The target is a molybdenum ABC transporter ATP-binding protein from Neisseria.

Target sequence: MNIKLAAIIHGSDSSAAQTVLEIFITRLQSQGFRIGGLIATEYMRSDGTQDKCIRGIESGILYPIFQNLGNNSEACRLNPAGLATAANELLSLLEDPPDLAIINRFGVMEATGKGFFQEFLELISAEIPVLTLLNSSKYLQQWRAFTDNEATELAADLESLTTWFNTCIK

Starting minibinder sequence: MSMMEILSAFAEEFRRLRRAVSGGADPAEAIEELRRRFEELVARFPEGDLGDDVLERILERRARELAAM

Backbone model:
Amino acid sequence: MNIKLAAIIHGSDSSAAQTVLEIFITRLQSQGFRIGGLIATEYMRSDGTQDKCIRGIESGILYPIFQNLGNNSEACRLNPAGLATAANELLSLLEDPPDLAIINRFGVMEATGKGFFQEFLELISAEIPVLTLLNSSKYLQQWRAFTDNEATELAADLESLTTWFNTCIK
Amino acid sequence: MSMMEILSAFAEEFRRLRRAVSGGADPAEAIEELRRRFEELVARFPEGDLGDDVLERILERRARELAAM
Repeated sequence: MNIKLAAIIHGSDSSAAQTVLEIFITRLQSQGFRIGGLIATEYMRSDGTQDKCIRGIESGILYPIFQNLGNNSEACRLNPAGLATAANELLSLLEDPPDLAIINRFGVMEATGKGFFQEFLELISAEIPVLTLLNSSKYLQQWRAFTDNEATELAADLESLTTWFNTCIK
Repeated sequence: MSMMEILSAFAEEFRRLRRAVSGGADPAEAIEELRRRFEELVARFPEGDLGDDVLERILERRARELAAM
């Protein structure tokens, strides 16, 4: 398999996989690797509650990709302007490729050819290693169809991620 | 032919043409050949709006890279 694409597989709760991903990014940066892309994060709303957003790893910019009200379906609450702006940070990596690009997740939008679907394809075509998160209880079949079973599926542990990344940089 | 197969075949063709231009081949002729190969590959792709748009952008980027050599 020659495509430089992997997903960290998790069930309905992504917390452990997210934590492993964040530790991995920090570890690679401490080793001198340049890591770009987008990572899921939270920030404090004005009412004291936390909200989900996407953070540009290199820019530090917080992109509000969900609307602020309720606990409704993520698809029904998407912020198109925020998604477009975040997508531009991914596309900027094509001009100055990092050692690794993170796309925060492969989710319902990507499974239907929306969200960051096109950015996945552009980064893969540029042979930039891409790592993402995958809720396998929901999107595993769509992911395998998208990747034609050519991508790597990783357990949520640092050894698995490191082994995969080492195959990309050799 | 799946999207990943198209991307893989296109990447292989691009690497071949990049090597040829590095060795002295005319970039304009290489770009023409890249476009022809792209059209052959895309003709075998099942119909879909999103796939066509992104593949065209990938072609344009690679053509610009050859032209800049």

Every structure and binding outcome here is computed, and none has been measured.

Q: The binder's loop residue L50 rests against target G113 and F117. Is L to M at position 50 predicted to be enhancing, neutral or detrimental for affinity?

A: Neutral, so the starting design stays. M50 covers the same target residues, suggesting that one flexible hydrophobic side chain can stand in for another here.

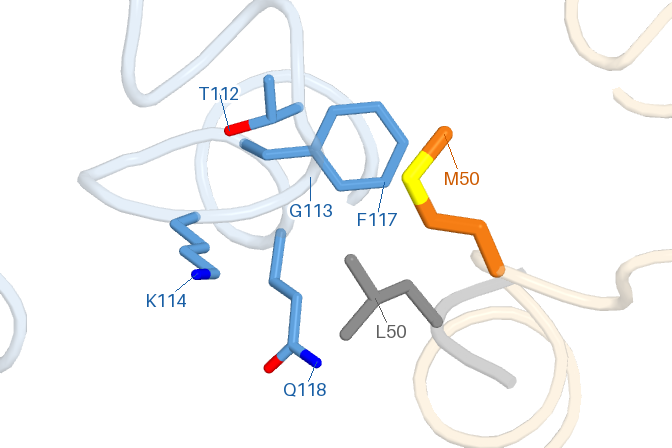
L to M at position 50 near target G113 and F117, with the old side chain gray, the new one orange and the target blue. The close-ups each come from a single predicted structure, whose polar contacts are dashed; the text goes by what most predictions agree on, which may be fewer bonds.

Q: Does L to Q at position 50, a polar mutation at that same contact, sacrifice predicted binding strength?

A: No, strength is preserved, and the starting design stays. Q50 only grazes target T112, G113 and Q118, so leucine's packing probably contributes little.

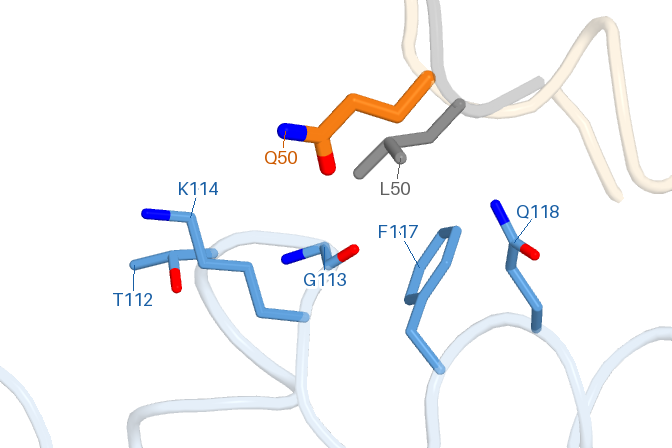
L to Q at position 50, beside target T112, G113, F117 and Q118.

Q: Binder M4, in helix 1, lies against target F146, T147 and D148. What's the likely effect of M to T at position 4?

A: A predicted loss in binding, so the mutation is dropped. The candidate has no reliable modelled placement, but short, polar threonine plausibly cannot fill the space methionine occupies.

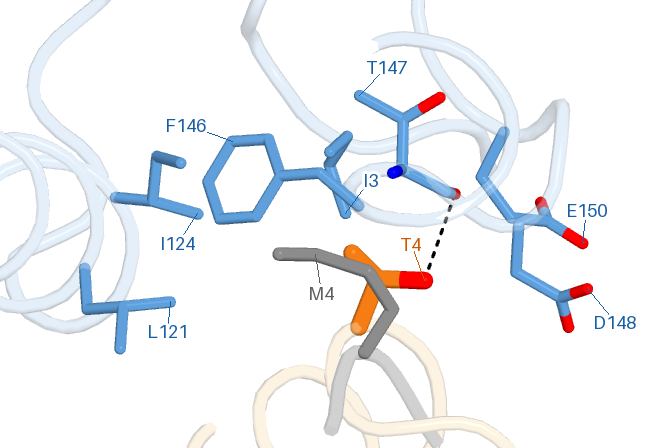
M to T at position 4, near target F146, T147 and D148.

Q: M to R at position 4 puts a long, charged side chain at that site. How should its predicted effect on affinity be classified?

A: Strongly detrimental, and it is discarded. Again the binding arrangement is uncertain. Even with target D148 nearby, length alone does not suffice, and both mutations suggest that the site needs hydrophobic bulk.

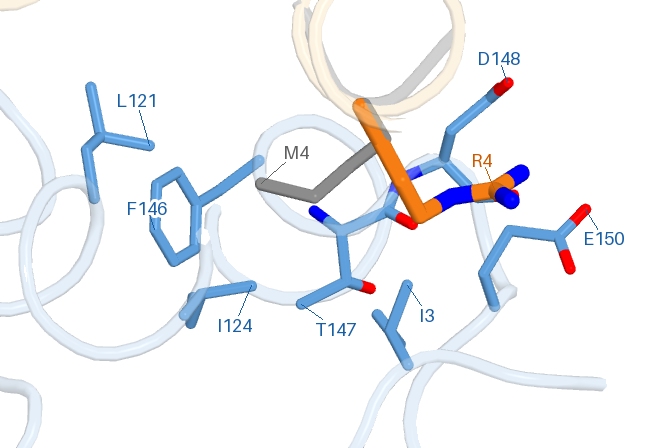
M to R at position 4, overlaid on the earlier design's pose near target F146, T147 and D148.

Q: Binder A11, in helix 1, makes no consistent contact with the target. Does A to L at position 11 cost predicted binding strength?

A: No, strength improves, and this becomes the best design so far. L11 reaches target S125, probably filling a gap that alanine leaves open. Other contacts shift too: binder R18 gains a salt bridge to target E127, while the hydrogen bonds from binder S2 to target D148 and binder R61 to target S125 disappear.

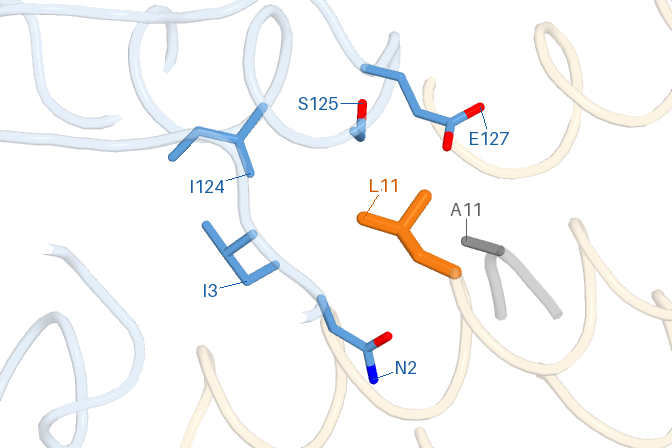
A to L at position 11, near target I124, S125 and E127.

Q: Binder R62, in helix 3, now touches target A126 and forms a salt bridge with E127. What's the likely effect of R to H at position 62?

A: A large predicted gain, and H62 is carried forward alongside L11. Histidine packs against target S125 and hydrogen-bonds to its backbone. A compact ring with a polar nitrogen seems to suit this helix end better than a long, flexible side chain, even at the price of a salt bridge.

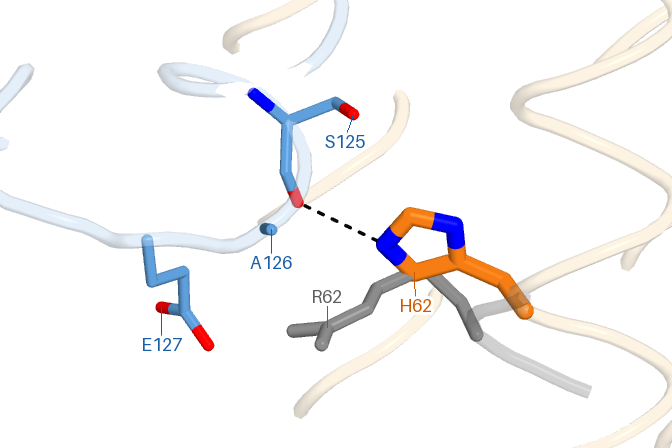
R to H at position 62, beside target S125, A126 and E127.

Q: A candidate combines R to M at position 15, L to P at position 50 and V to A at position 54. Binder R15 pairs with target E127, L50 now just brushes T112, and V54 in helix 3 contacts Q118, L121 and E122. Is the set predicted to be enhancing, neutral or detrimental?

A: Detrimental, so it is not kept. M15 touches target M1 but loses the salt bridge. P50 rests on target G113 and F117, with a backbone hydrogen bond to Q118, and A54 retains Q118 and L121 but not E122. The lost contacts may outweigh the new ones, though no single mutation can be blamed.

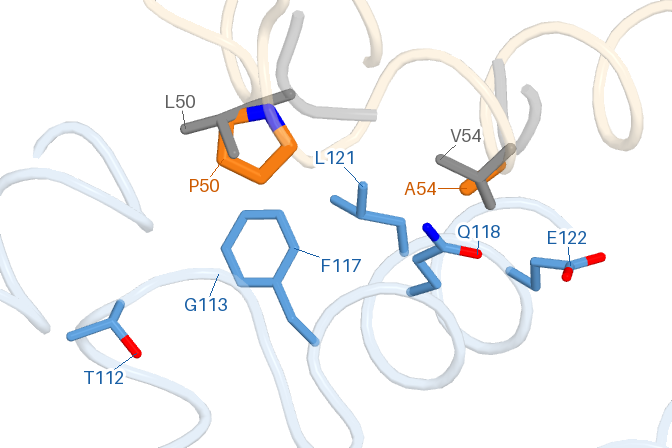
V to A at position 54 and L to P at position 50, near target G113, F117, Q118 and L121.

Q: Binder F38, in helix 2, has no lasting target contact. Does F to Y at position 38 sacrifice predicted strength?

A: No, strength is preserved, and the best design so far is unchanged. Y38 also stays off the interface. Binder R61 gains hydrogen bonds to target E122 and S125, without evident benefit.

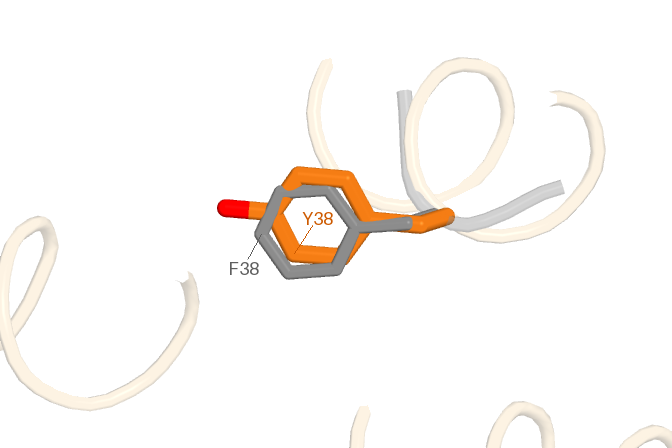
F to Y at position 38, with no target residue close enough to draw.

Q: Binder R57, in helix 3, hydrogen-bonds to target Q118 and forms a salt bridge with E122. What's the likely effect of R to D at position 57?

A: A large predicted loss, so R57 stays. The candidate cannot be placed on the target with confidence. Aspartate is probably too short to reach Q118, and its negative charge would repel E122.

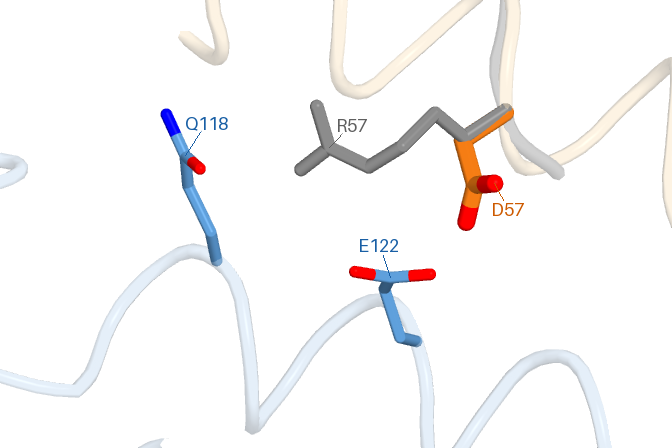
R to D at position 57, overlaid on the earlier design's pose near target Q118 and E122.

Q: One helical turn along, binder R61 also pairs with target E122. Classify the predicted effect of R to H at position 61.

A: Detrimental, and it is set aside. H61 touches target L94 but makes no salt bridge, and binder V54 loses contact with target L121. Shorter and mostly uncharged, histidine is probably a poor partner for E122.

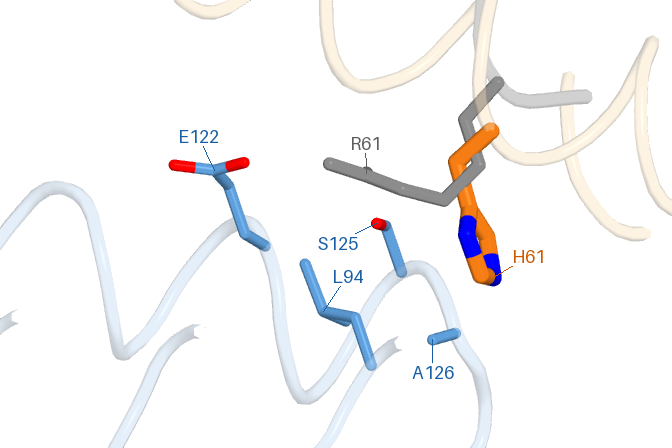
R to H at position 61, near target L94, E122 and S125.

Q: Binder S8 in helix 1 touches target I3, L50 grazes T112, and V54 meets Q118, L121 and E122. Is predicted strength sacrificed by combining S to I at position 8, L to P at position 50 and V to A at position 54?

A: No, strength improves, and all three mutations join the best design so far. I8 spreads across target M1, I3 and E150, P50 sits on G113 and F117, and A54 touches Q118 and L121. The earlier candidate with P50 and A54 fared worse, so the difference presumably lies in I8's broader packing, in keeping R15, or in both.

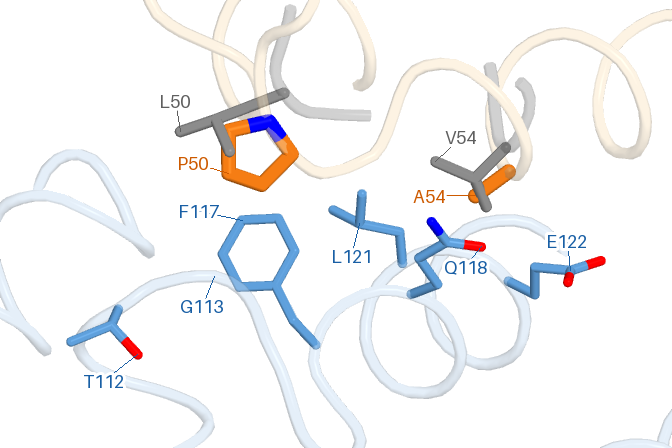
V to A at position 54 and L to P at position 50, beside target G113, F117, Q118 and L121.

Q: Binder S2, just before helix 1, makes only glancing contact with target D148. What's the likely effect of S to T at position 2?

A: No real change in predicted binding, so S2 stays. T2 is just as loosely engaged, and its extra methyl group apparently finds nothing to fill.

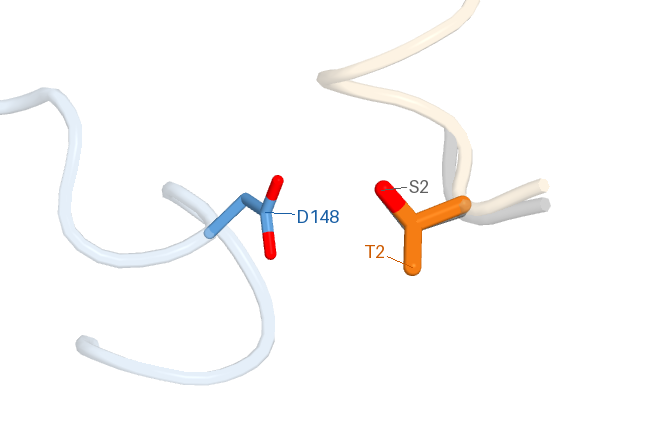
S to T at position 2, near target D148.

Q: Binder S22, late in helix 1, has no regular contact with the target. Is S to R at position 22 expected to enhance affinity, leave it alone or harm it?

A: It leaves affinity about the same and is not adopted. R22 finds no steady partner, probably because it lies too far from the target.

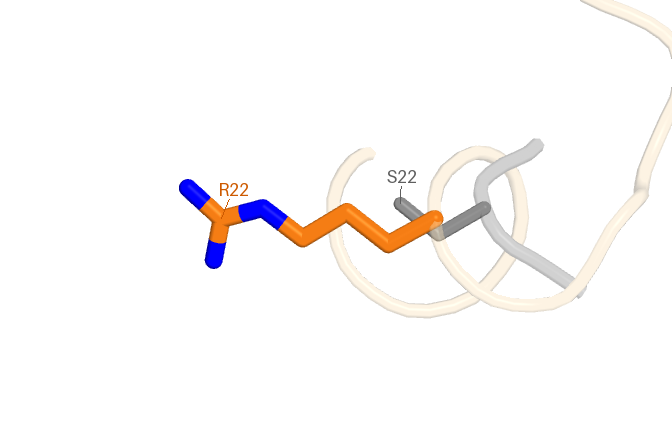
S to R at position 22, with no target residue within drawing range.

Q: Binder E5, in helix 1, lies against target D148, which is also negative. Does E to Q at position 5 give up predicted strength?

A: No, strength is preserved, and E5 stays. Q5 keeps the packing and replaces the like-charge pairing with a hydrogen bond to D148. The contacts do not explain why this brings no gain.

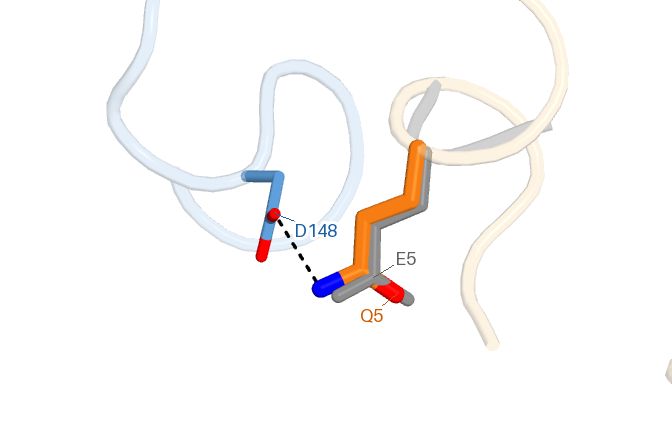
E to Q at position 5, beside target D148.

Q: Binder I8 covers target M1, I3 and E150, A54 meets Q118 and L121, and I58 in helix 3 lies on L121, E122 and S125. What's the likely effect of I to G at position 8, A to R at position 54 and I to E at position 58 together?

A: A large predicted loss, and the candidate, which has no dependable modelled fit, is dropped. Glycine removes packing, arginine may crowd a close approach, and glutamate brings negative charge near target E122. Any of these could contribute.

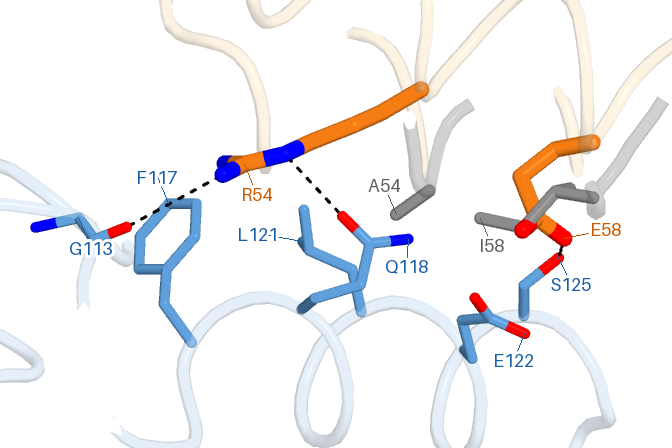
A to R at position 54 and I to E at position 58, near target Q118, L121, E122 and S125.

Q: Binder E5 adjoins target D148, R15 touches M1 and pairs with E127, and E65 in helix 3 has no steady partner. Classify the predicted effect of combining E to Q at position 5, R to M at position 15 and E to Q at position 65.

A: Neutral, so none is kept. Q5 hydrogen-bonds to target D148, M15 retains only target M1, and Q65 stays free. The salt bridge from R15 seems dispensable here, although the other mutations could mask a cost.

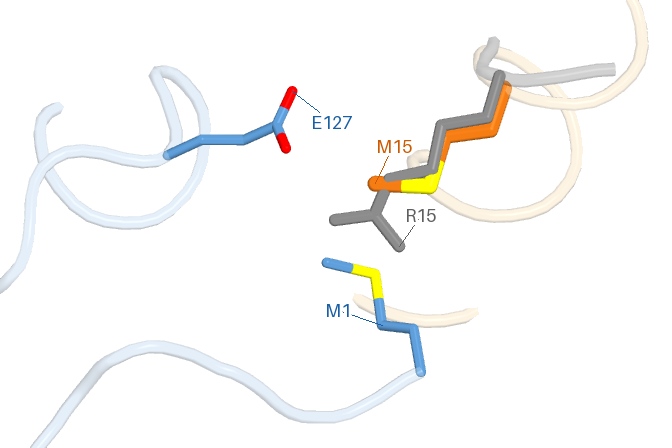
R to M at position 15, near target M1 and E127.

Q: In helix 1, binder L7 contacts target L121, I124 and S125, E12 touches M1, and R15 meets M1 and E127. Do L to M at position 7, E to Q at position 12 and R to P at position 15 together sacrifice predicted strength?

A: Yes, a great deal, so they are discarded. M7 loses target I124, while Q12 scarcely reaches target M1, binder I8 loses it, and P15 has no steady contact. Proline may distort the helix, but its effect is not isolated.

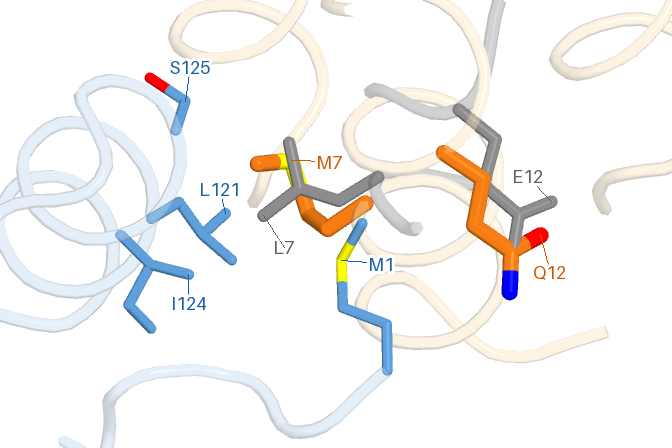
L to M at position 7 and E to Q at position 12, near target M1, L121, I124 and S125.

Q: Binder S2 brushes target D148, E12 rests on M1, and A54 meets Q118 and L121. What's the likely effect of S to A at position 2, E to D at position 12 and A to G at position 54 together?

A: A large predicted loss, and none is retained. A2 loses its faint contact, D12 hardly reaches target M1, and G54 only skims target Q118 and E122. Trimmed side chains and a less stable helix could both contribute.

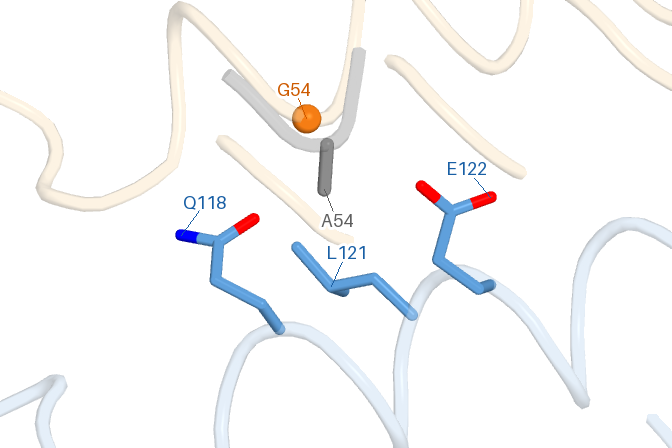
A to G at position 54, near target Q118, L121 and E122.

The best design overall carries I8, L11, P50, A54 and H62. It is predicted to bind far better than the starting design, with a confidently modelled interface.

Final sequence: MSMMEILIAFLEEFRRLRRAVSGGADPAEAIEELRRRFEELVARFPEGDPGDDALERILERHARELAAM

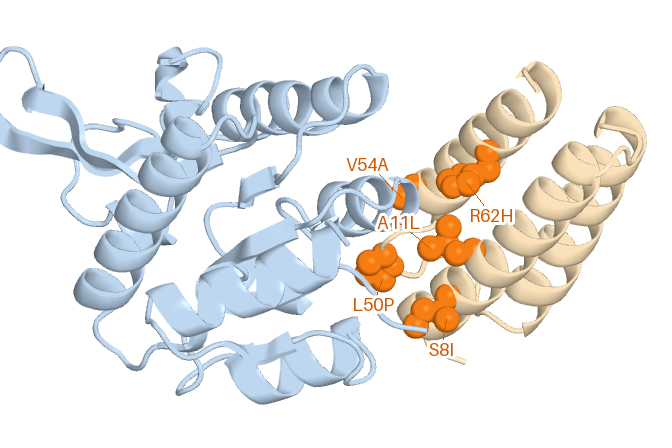
The final complex, with the target pale blue, the binder pale orange and the mutated side chains as orange spheres.

The predictions favor a hydrophobic face on binder helix 1: M4 against target I3 and F146, L7 against L121 and I124, I8 against M1 and I3, and L11 against S125. On helix 3, they favor arginines at positions 57 and 61 to pair with target E122, and histidine at position 62 for the backbone of target S125. Binder A54 and I58 pack around target L121, though neither is tested alone. Binder R15 and R18 pair with target E127, but their importance is less certain. Conservative mutations at binder positions 2, 5 and 38 matter little, and positions 22 and 50 appear tolerant.

The predictions argue against polar or charged replacements for binder M4 and against removing the positive charges facing target E122. With less certainty, since these mutations come in groups, they also disfavor glycine or proline within the contacting helices, a bulky charged residue at position 54 and an acidic one at position 58.